# Mutating a nanobody against an IrrE N-terminal-like domain protein

The target was an IrrE N-terminal-like domain-containing protein from Enterococcaceae.

Target sequence, possibly a single domain: MPSELTNAAIKKTAVLAREFLNICSDNGNLLLSLEKSGIHVLEKNVGGKADAYSAWSTKDVPVIVLGIKKSAVRRNFDLAHELGHLLLHAHVDFLMLENNERAQVEREADYFASCFLLPAQTVKKEFEGIKKISNPDSYIPLKLKYHVSIQALEMRAYKLGFLTPKQHSYFYRQISLNDYKLEEPLDREIALKRPGKIRSIFHMILNNHITDLQSIEEHFQVERSLLEEMFSIESEFFVPYEKQSNFTDFNNVLRPNFNA

Starting nanobody, numbered sequentially along the chain: QLQLVESGGGLVQAGGSMRLSCAASRNVKFAEMGWHRQAPGKQRELVAKIILIIEYYADSVKGRFTISRDNTKNTVYLQMNSLKVEDTAVYYCAAKLGFGAVVYWGQGTQVTVSS

Modelled complex:
């Protein structure tokens, strides 16, 4: 049974995590910093807008799996939310949680993500400057600046005391009336960042003729399209290597080290 | 690369208190730090751990033991109160740096609780 975490503890954990990961104020290096810290980030094409998830592997290596049909700002929130689970709920057996316990750990991860992406000392002045705090479009400049959704920005402002419950309810109604639940302004204009660590390993191996694409597919017992899906590699990545025929010795093929 | 040295163990009467210390050879501010124990003939078990500021306790010690850290001294503590005979064990400090899988262990310190 997980103990409920205080908001103060969650906020302090988020501050320390930002310091550890050296996150830029605009959140622009979040995905790269997670990968550099040793978190393995993958994408899974599961159709629709499936949520991200995270787990600690059997070798205690943290993994985050992202859906691919999300805007860049929603991906940033998913990354922060899953980091929250990795830090706050490492010992929680999610399969054994009752519904109210599951709701609790999800609320804790959401609050972590909000505090992590939008530290109070960074955004308080920004919120003080908003004329119409309950109007969703008032947050568009901050969305561009911090790479966080309009909805997440307002929730942060609400938790920081910038909106009354009535103003918060009005905001949510305006989100619905403008159809912003599915797509916010500028969702398509902010470029989606994709995990890159495994891609770089494959680039090195193939470009240096250590092996070829067919040998990689045979080694992993998978087709190229599955490699692309598993490791978040764009379909054009492997095209230069499709007709490669002469190889170096297989004994020199590098093996990925997911623990590094 | 990381060395952990436990201290503070010894003999204590049931109901008493004891504080264990674990000094790390380098900065452990962001490390997952923990205490495990192993009684004779039993498997090593987690007692408590701390990830940043988030504390976790085994059910058998919850409410009696407190883990804490002093990052200025690179030291982790285990305050043990209301000690019971079944708390008798060798207590080991453990650390994981960053999100890696490698666990560093100290040499252990004996805690003996007499009735």
């Amino acid at each position: 049974m997980p103990s409920e975490l205080t908001n103060a503890a969650i906020k302090k954990t988020a501050v320390l995590a930002r310091e550890f990961l050296n996150i830029c104020s605009d959140n622009g290096n979040l995905l790269l910093s997670l990968e550099k810290s040793g978190i393995h980030v993958l994408e899974k094409n599961v159709g629709g807008k499936a949520d991200a998830y995270s787990a600690w592997s059997t070798k205690d290596v943290p993994v985050i799996v992202l859906g691919i049909k999300k805007s860049a700002v929603r991906r940033n929130f998913d990354l922060a939310h899953e980091l929250g689970h990795l830090l706050l709920h490492a010992h929680v057996d999610f399969l054994m949680l009752e519904n109210n316990e599951r709701a609790q750990v999800e609320r804790e991860a959401d609050y972590f993500a909000s505090c992590f992406l939008l530290p109070a000392q960074t955004v308080k002045k920004e919120f003080e400057g908003i004329k119409k705090i309950s109007n969703p479009d008032s947050y568009i400049p901050l969305k561009l600046k911090y790479h966080v959704s309009i909805q997440a920005l307002e929730m942060r402002a609400y938790k920081l005391g910038f909106l009354t419950p009535k103003q918060h309810s009005y905001f949510y109604r305006q989100i619905s009336l403008n159809d912003y639940k599915l797509e916010e302004p500028l969702d398509r204009e902010i470029a989606l960042k994709r995990p890159g660590k495994i891609r770089s390993i494959f680039h090195m191996i193939l470009n240096n003729h250590i092996t070829d694409l067919q040998s990689i597919e045979e080694h992993f017992q998978v087709e190229r399209s599955l490699l692309e899906e598993m490791f978040s590699i764009e379909s054009e990545f492997f095209v230069p290597y499709e007709k490669q025929s002469n190889f170096t010795d297989f004994n020199n093929v590098l093996r990925p080290n997911f623990n590094a | 690369q990381l060395q952990l040295v436990e201290s503070g163990g010894g003999l204590v009467q049931a109901g008493g208190s004891m504080r264990l210390s674990c000094a790390a050879s380098r900065n452990v501010k962001f490390a997952e730090m923990g205490w495990h124990r192993q009684a004779p003939g039993k498997q090593r078990e987690l007692v408590a751990k701390i990830i940043l500021i988030i504390e976790y306790y085994a059910d058998s010690v919850k409410g009696r033991f407190t883990i804490s850290r002093d990052n200025t001294k690179n030291t982790v503590y285990l305050q043990m109160n209301s000690l019971k005979v079944e708390d008798t064990a060798v207590y080991y400090c453990a650390a994981k740096l960053g999100f890696g899988a490698v666990v560093y262990w100290g040499q252990g310190t004996q805690v003996t609780v007499s009735s």

Nothing here was measured at the bench; all structures and outcomes are computed predictions.

## Ile53→Tyr and Tyr56→Met

The way I see it, pairing Ile53→Tyr with Tyr56→Met was a large predicted loss for binding relative to the starting design. Both positions lie in the binder's CDR2 loop. Ile53 had rested against Ala9 and Lys12 on a target helix, while Tyr56 had hydrogen-bonded to the backbone of target Leu87 and Leu88 and leaned on His91.

The variant could not be placed reliably on the target, and this result alone could not divide the blame between the mutations. The starting design remained the current lead.

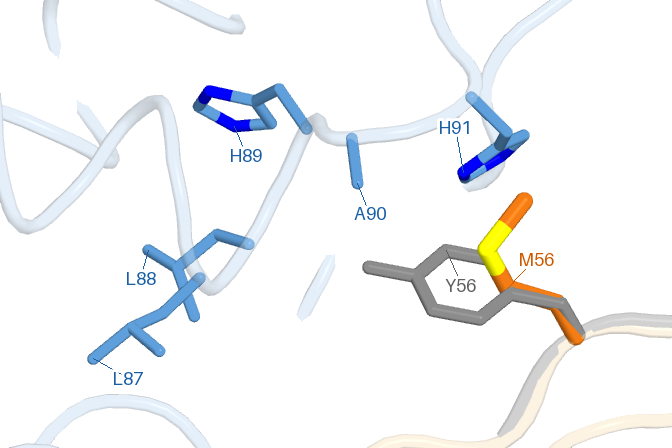
Tyr56→Met, with the variant laid onto the earlier design's pose, showing the old side chain in gray, the new one in orange and target Leu87 through His91 in blue. Throughout, dashed lines are the polar contacts of just the one model drawn; the text follows the consensus of the predictions, so the two can differ.

## Lys29→Thr and Gly100→Arg

Against the target, Lys29→Thr with Gly100→Arg made for a worse predicted binder. In CDR1, Lys29 had formed a salt bridge with target Glu19, and in CDR3, Gly100 had only grazed target Asp60.

A short, neutral threonine cannot make that salt bridge, and replacing glycine can restrict a loop's shape. Either might have mattered, but the variant's position was too uncertain to tell. Neither mutation was kept.

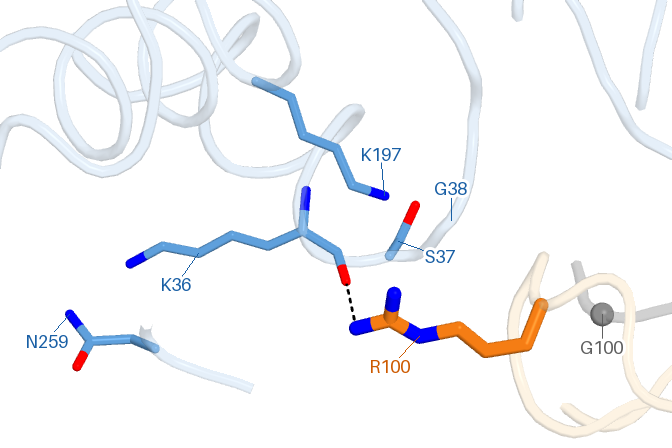
Gly100→Arg, shown with target Lys36, Ser37, Gly38, Lys197 and Asn259.

## Lys96→Phe and Ala101→Met

Lys96→Phe with Ala101→Met — predicted call: far worse. In the current lead's CDR3, Lys96 paired its positive charge with Asp60 on a target strand. Binder Ala101 made only glancing contact with target Lys59, Asp60, Val61 and Asn259.

No dependable complex emerged, and the pair was dropped. Losing the salt bridge was a plausible cause, although the longer methionine could also have been hard to accommodate.

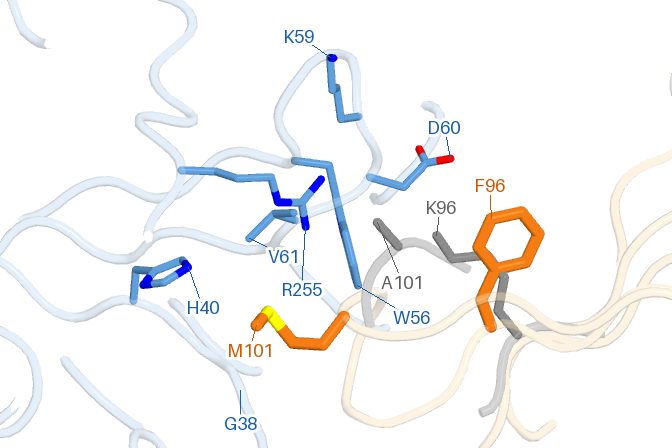
Lys96→Phe and Ala101→Met, with target residues including Trp56, Lys59, Asp60 and Val61.

## Ile53→Asp and Tyr56→Asn

As I read the prediction, Ile53→Asp with Tyr56→Asn was a loss for binding. Aspartate put a charge where the binder's isoleucine had lain against target Ala9 and Lys12. Asparagine can form hydrogen bonds, but it is much shorter than the tyrosine that had reached the backbone of target Leu87 and Leu88.

Without a trustworthy placement, what the new side chains touched was unknown. The current lead stayed.

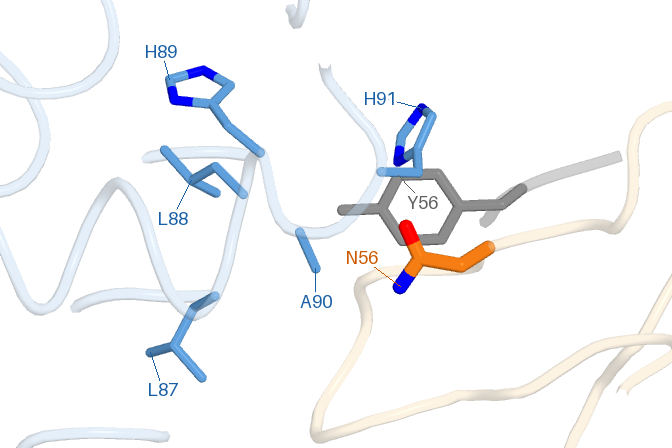
Tyr56→Asn, shown with the target stretch from Leu87 to His91.

## Phe99→Tyr

Phe99→Tyr made for a far worse binder against this target in the prediction, and it was discarded. The CDR3 phenylalanine had nestled among target Phe20, Ser37, Gly38, Ile39, Trp56, Pro62 and Leu87, a largely hydrophobic pocket.

Tyrosine adds only a hydroxyl, yet the variant had no convincing binding position. My inference is that the pocket lacked either the room or a hydrogen-bond partner for that group. Burying a polar group without a partner is costly, because it must give up its bonds to water.

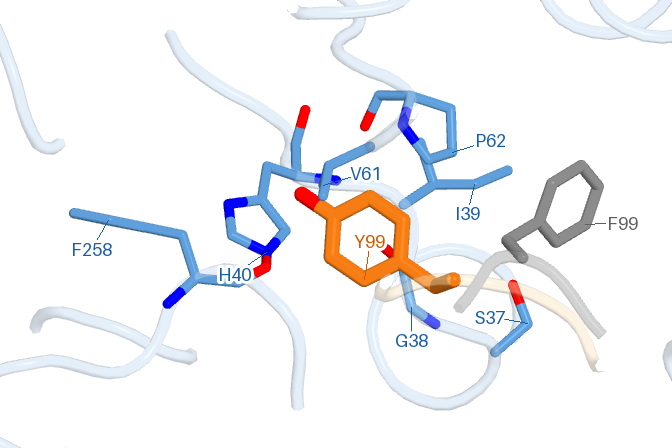
Phe99→Tyr, with the variant laid onto the earlier design's pose, among target residues including Ser37, Gly38, Ile39 and Pro62.

## Ile53→Tyr

For Ile53→Tyr alone, the computed call was worse, so the current lead held. Isoleucine's fit against target Ala9 and Lys12 gave way to an uncertain complex, perhaps because the aromatic ring was too bulky beside the helix.

The loss was smaller than when Tyr56→Met accompanied it, suggesting that methionine had done additional harm in that pairing.

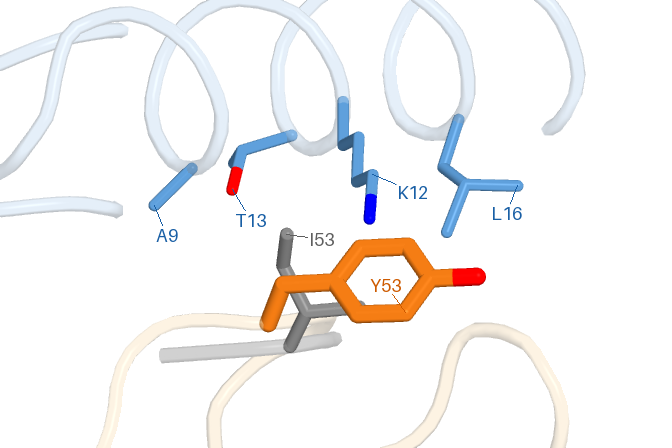
Ile53→Tyr, shown with target Ala9, Lys12, Thr13 and Leu16.

## Phe30→Trp

To my eye, Phe30→Trp was a loss for predicted binding. The binder's Phe30, in CDR1, had lain against target Glu19 and Phe20. Tryptophan keeps the aromatic character but needs more space, which this spot may not have offered. The variant gave no reliable geometry to check that idea against, and it was set aside.

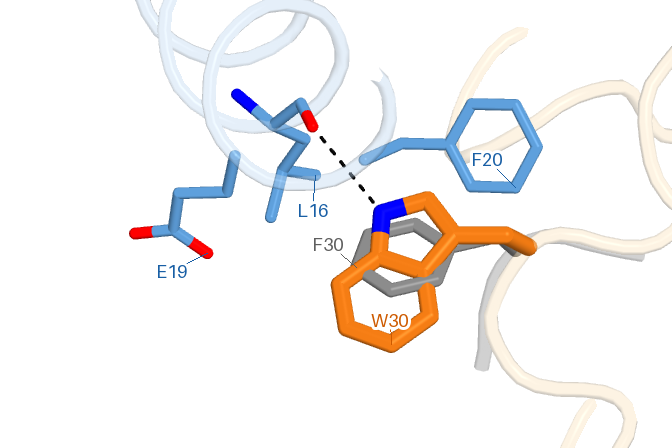
Phe30→Trp, shown with target Leu16, Glu19 and Phe20.

## Ile53→Asp

Against the target, Ile53→Asp alone made for a worse modelled binder. An aspartate might seem a natural partner for target Lys12, which the isoleucine had touched along with Ala9, but no credible arrangement appeared. Possibly the cost of pulling water away from the charge outweighed any attraction.

The outcome resembled that of the pairing with Tyr56→Asn, so aspartate was enough to produce such a loss. The starting design was still the current lead.

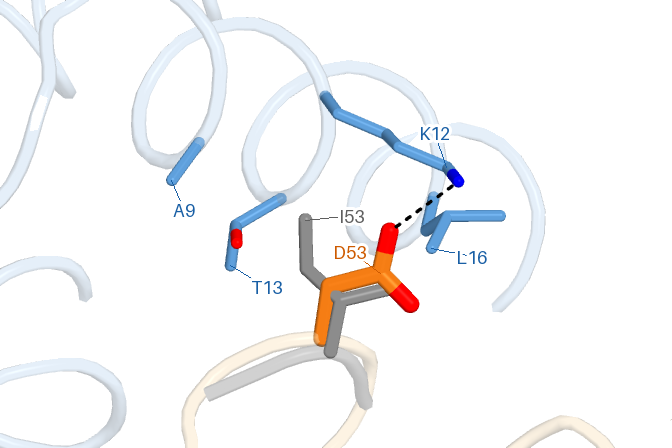
Ile53→Asp, shown with Ala9, Lys12, Thr13 and Leu16 of the target.

## Phe99→Gln

Phe99→Gln — predicted call: far worse. This removed the binder's ring from the pocket lined by target Phe20, Ile39, Trp56 and Leu87, and the resulting variant could not be positioned with confidence.

Like tyrosine, glutamine brought polarity to a mostly greasy site, and it also gave up the flat aromatic surface. Together, the two results suggested a preference for a nonpolar ring. Phe99 stayed.

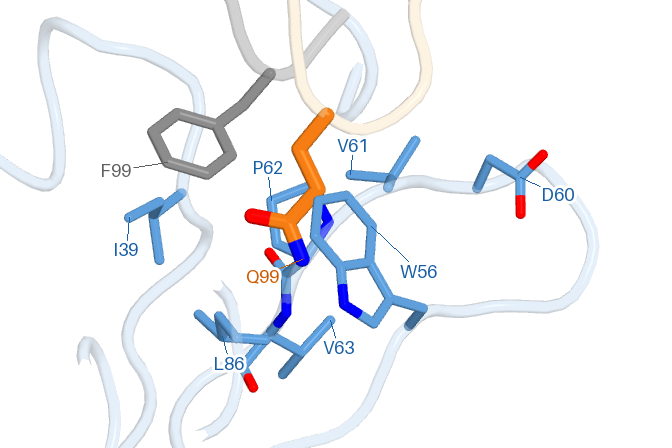
Phe99→Gln, with the variant laid onto the earlier design's pose, among target residues including Ile39, Trp56 and Pro62.

## Phe30→Ile and Ile53→Asn

The way I see it, Phe30→Ile with Ile53→Asn was a large predicted gain for binding. Where Ile53 had simply rested on the target helix, Asn53 hydrogen-bonded to its Ala9 backbone and to Thr13, while fitting against Lys12, Thr13 and Leu16. Asparagine is about the size of aspartate but is neutral and can donate hydrogen bonds, which may explain their different fortunes.

Binder Ile30 only brushed target Phe20, giving up the old ring's packing. Its neighbors Lys29 and Ala31 now met that target residue, and Lys29 traded its salt bridge with target Glu19 for a hydrogen bond to the Glu19 backbone. Binder Phe99 lost contact with target Trp56 and Pro62.

Neither mutation was tried alone, so the credit belonged to the pair. This variant became the current lead.

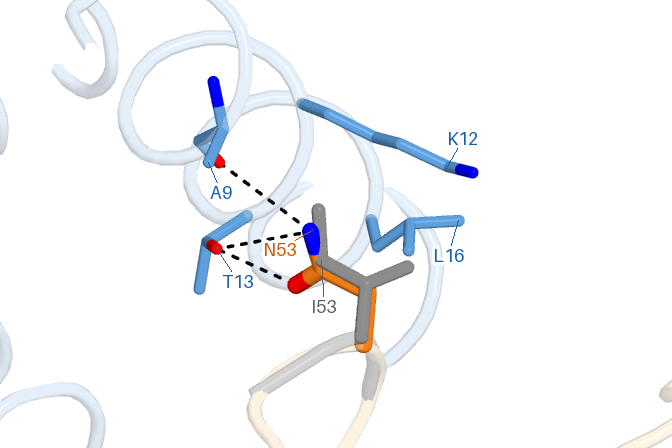
Ile53→Asn, with the old binder laid onto the new pose, beside target Ala9, Lys12, Thr13 and Leu16.

## Leu97→Ile

Against the target, Leu97→Ile made for an essentially unchanged binder in the prediction. The CDR3 leucine had only skimmed target Phe20 and Leu226, and isoleucine made no lasting contact, so there was probably little at stake. Binder Lys29 picked up a hydrogen bond to the backbone of target Phe20, without evident benefit. The mutation was not carried forward.

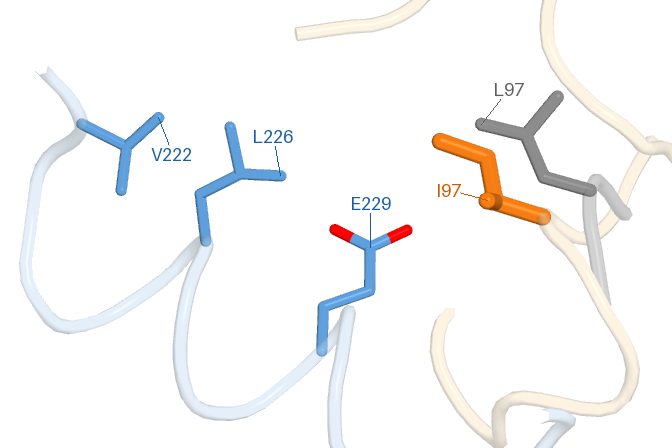
Leu97→Ile, shown with target Val222, Leu226 and Glu229.

## Ala31→Leu

For Ala31→Leu, the computed call was better. Both side chains at this CDR1 position touched target Phe20, but the larger leucine probably covered the ring more fully.

Elsewhere, binder Lys29 gained a hydrogen bond to target Asn22, and binder Phe99 gained contact with target Gly38 and Trp56. The binder's Glu32 no longer sat close to the like-charged target Asp60, though its Leu52 lost touch with target Phe20. Leu31 joined Ile30 and Asn53 in the current lead.

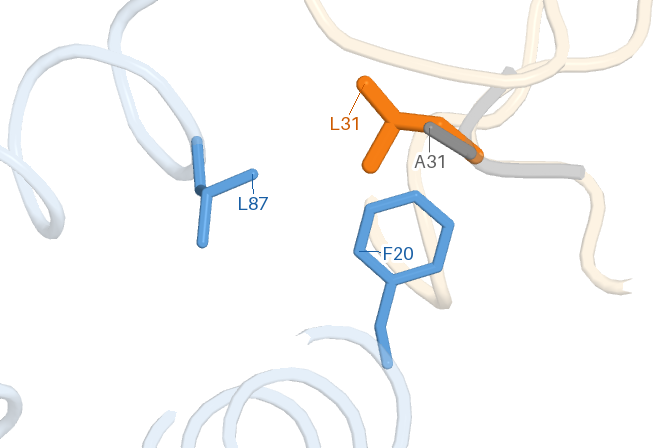
Ala31→Leu, shown with target Phe20 and Leu87.

## Leu52→Asn and Ile54→Val

As I read it, Leu52→Asn with Ile54→Val was a large loss for predicted binding. In CDR2, Leu52 had covered a hydrophobic patch formed by target Leu16, Ala17 and Leu87. Asparagine kept only Leu16 from that patch, while hydrogen-bonding to the backbone of target Thr13. Binder Val54 retained isoleucine's contacts with target Thr13 and Leu88.

The binder also lost Asn53's bond to target Ala9 and Phe99's contact with target Phe20, and its Glu32 again approached target Asp60. I suspect the lost hydrophobic packing at position 52, but no variant isolated it. Both mutations were dropped.

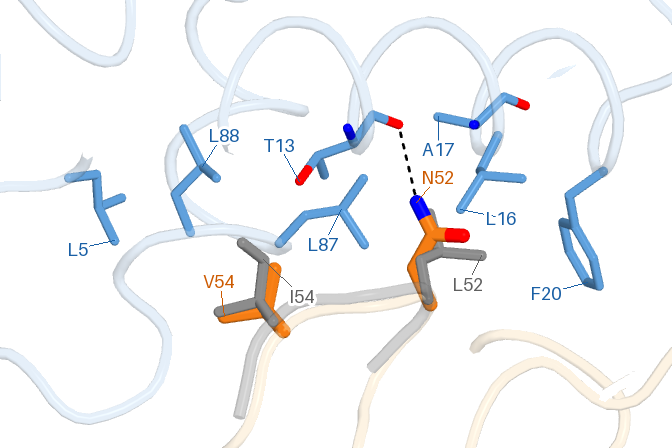
Leu52→Asn and Ile54→Val, with target residues including Thr13, Leu16, Ala17, Leu87 and Leu88.

## Glu32→Gln and Gly98→Asn

Against the target, Glu32→Gln with Gly98→Asn made for a better predicted binder. In CDR1, Glu32 had held no consistent contact, whereas glutamine lightly touched target Trp56 and Asp60. In CDR3, Gly98 had grazed target Phe20 and Ser37, and asparagine now settled against Ser37.

Target Asp60 also gained a salt bridge with binder Lys49 and a hydrogen bond from binder Lys96 to its backbone. Removing a negative charge may have helped those lysines engage it, though the added packing could equally have contributed. Both mutations entered the current lead.

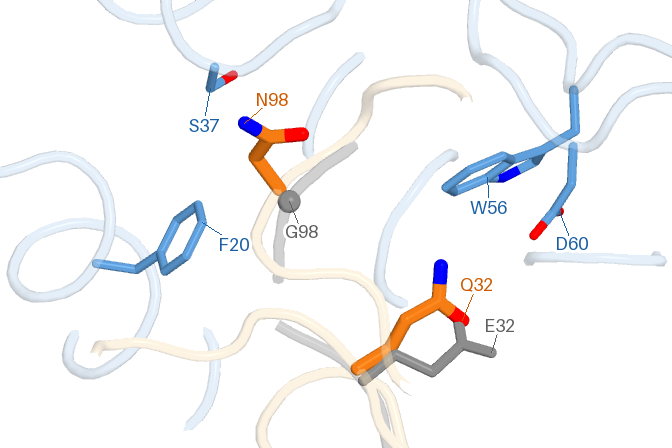
Glu32→Gln and Gly98→Asn, shown with target Phe20, Ser37, Trp56 and Asp60.

## Leu52→Ile and Lys96→Tyr

Leu52→Ile with Lys96→Tyr — predicted call: far worse. Binder Ile52 kept leucine's contacts with target Leu16, Ala17 and Leu87 and added Thr13. Binder Tyr96 found no stable partner, forfeiting lysine's salt bridge and hydrogen bond with target Asp60. The links from binder Lys49 to target Asp60 and from binder Lys29 to target Asn22 vanished too.

Both variants with an aromatic replacement for Lys96 thus fared badly. That pointed to the charge pairing, although each carried a second mutation. The current lead was retained.

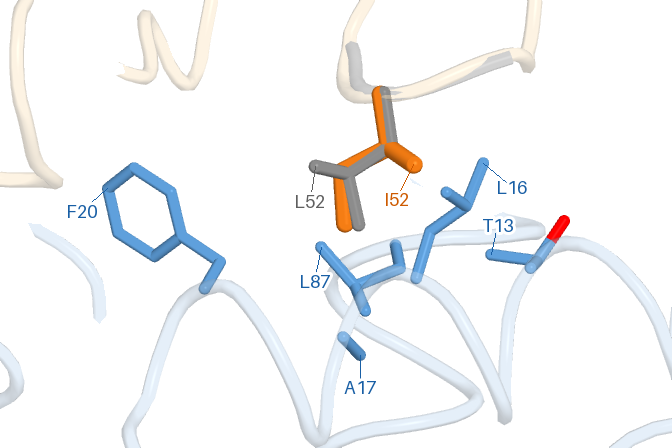
Leu52→Ile, shown with target Thr13, Leu16, Ala17, Phe20 and Leu87.

## Tyr56→Ser and Val102→Leu

The way I see it, Tyr56→Ser with Val102→Leu was a non-event for predicted binding. Binder Tyr56 had hydrogen-bonded to the backbone of target Leu87, Leu88 and Ala90 while lying against Leu88, Ala90 and His91. Serine touched only His91 and formed a hydrogen bond to it, as binder Lys49 lost its own. Neither side chain at CDR3 position 102 engaged the target steadily.

The contacts did not readily explain why giving up so much cost so little. The pair was not adopted.

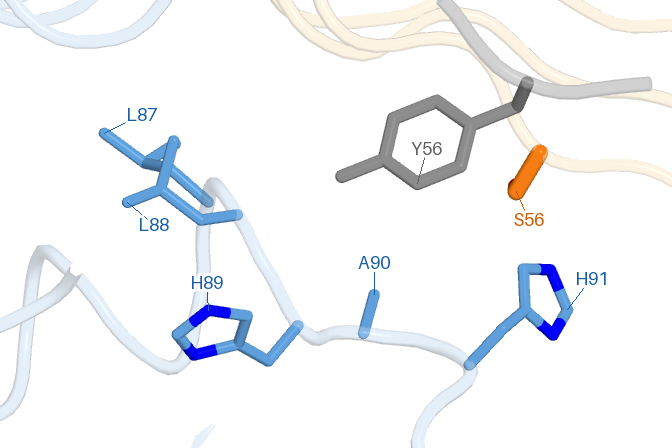
Tyr56→Ser, shown with target Leu87, Leu88, His89, Ala90 and His91.

## The final design

The best design carried Phe30→Ile, Ala31→Leu, Glu32→Gln, Ile53→Asn and Gly98→Asn. It was predicted to bind far better than the start, with a confidently modelled interface.

Final sequence: QLQLVESGGGLVQAGGSMRLSCAASRNVKILQMGWHRQAPGKQRELVAKIILNIEYYADSVKGRFTISRDNTKNTVYLQMNSLKVEDTAVYYCAAKLNFGAVVYWGQGTQVTVSS

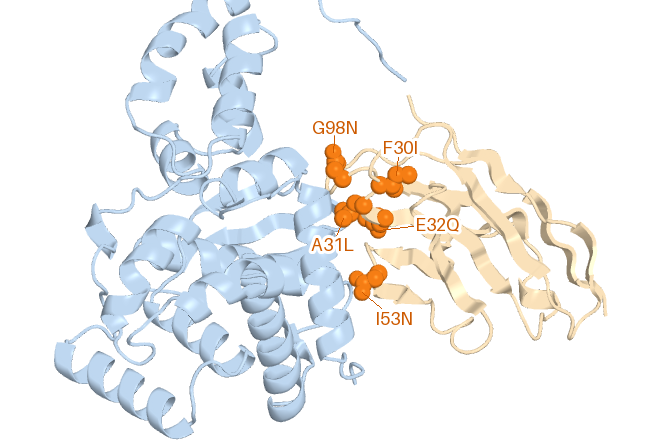
The whole final complex, with the target in pale blue, the binder in pale orange and side chains that differ from the start as orange spheres.

## What this target wants from a binder

The predictions favor a hydrophobic center. The binder's Phe99 fills the pocket around target Phe20, Ile39, Trp56 and Leu87, its Leu31 lies against target Phe20, and its Leu52 covers target Leu16, Ala17 and Leu87. Single mutations support the choices at 99 and 31, while the case for 52 rests on paired changes.

Around that center, they favor well-matched polar groups: a neutral asparagine at binder position 53 for target Ala9 and Thr13, and lysines at binder positions 49 and 96 for target Asp60. In the binder, Asn53 helped together with Ile30, as did Gln32 together with Asn98. Its Lys29 and Tyr56 add hydrogen bonds to the target backbone, although serine appeared tolerable at 56.

On the binder, the predictions argue against tyrosine or glutamine at 99, tyrosine or aspartate at 53, and tryptophan at 30. More tentatively, they also discourage an aromatic residue at 96, a polar one at 52 and a negative charge near target Asp60.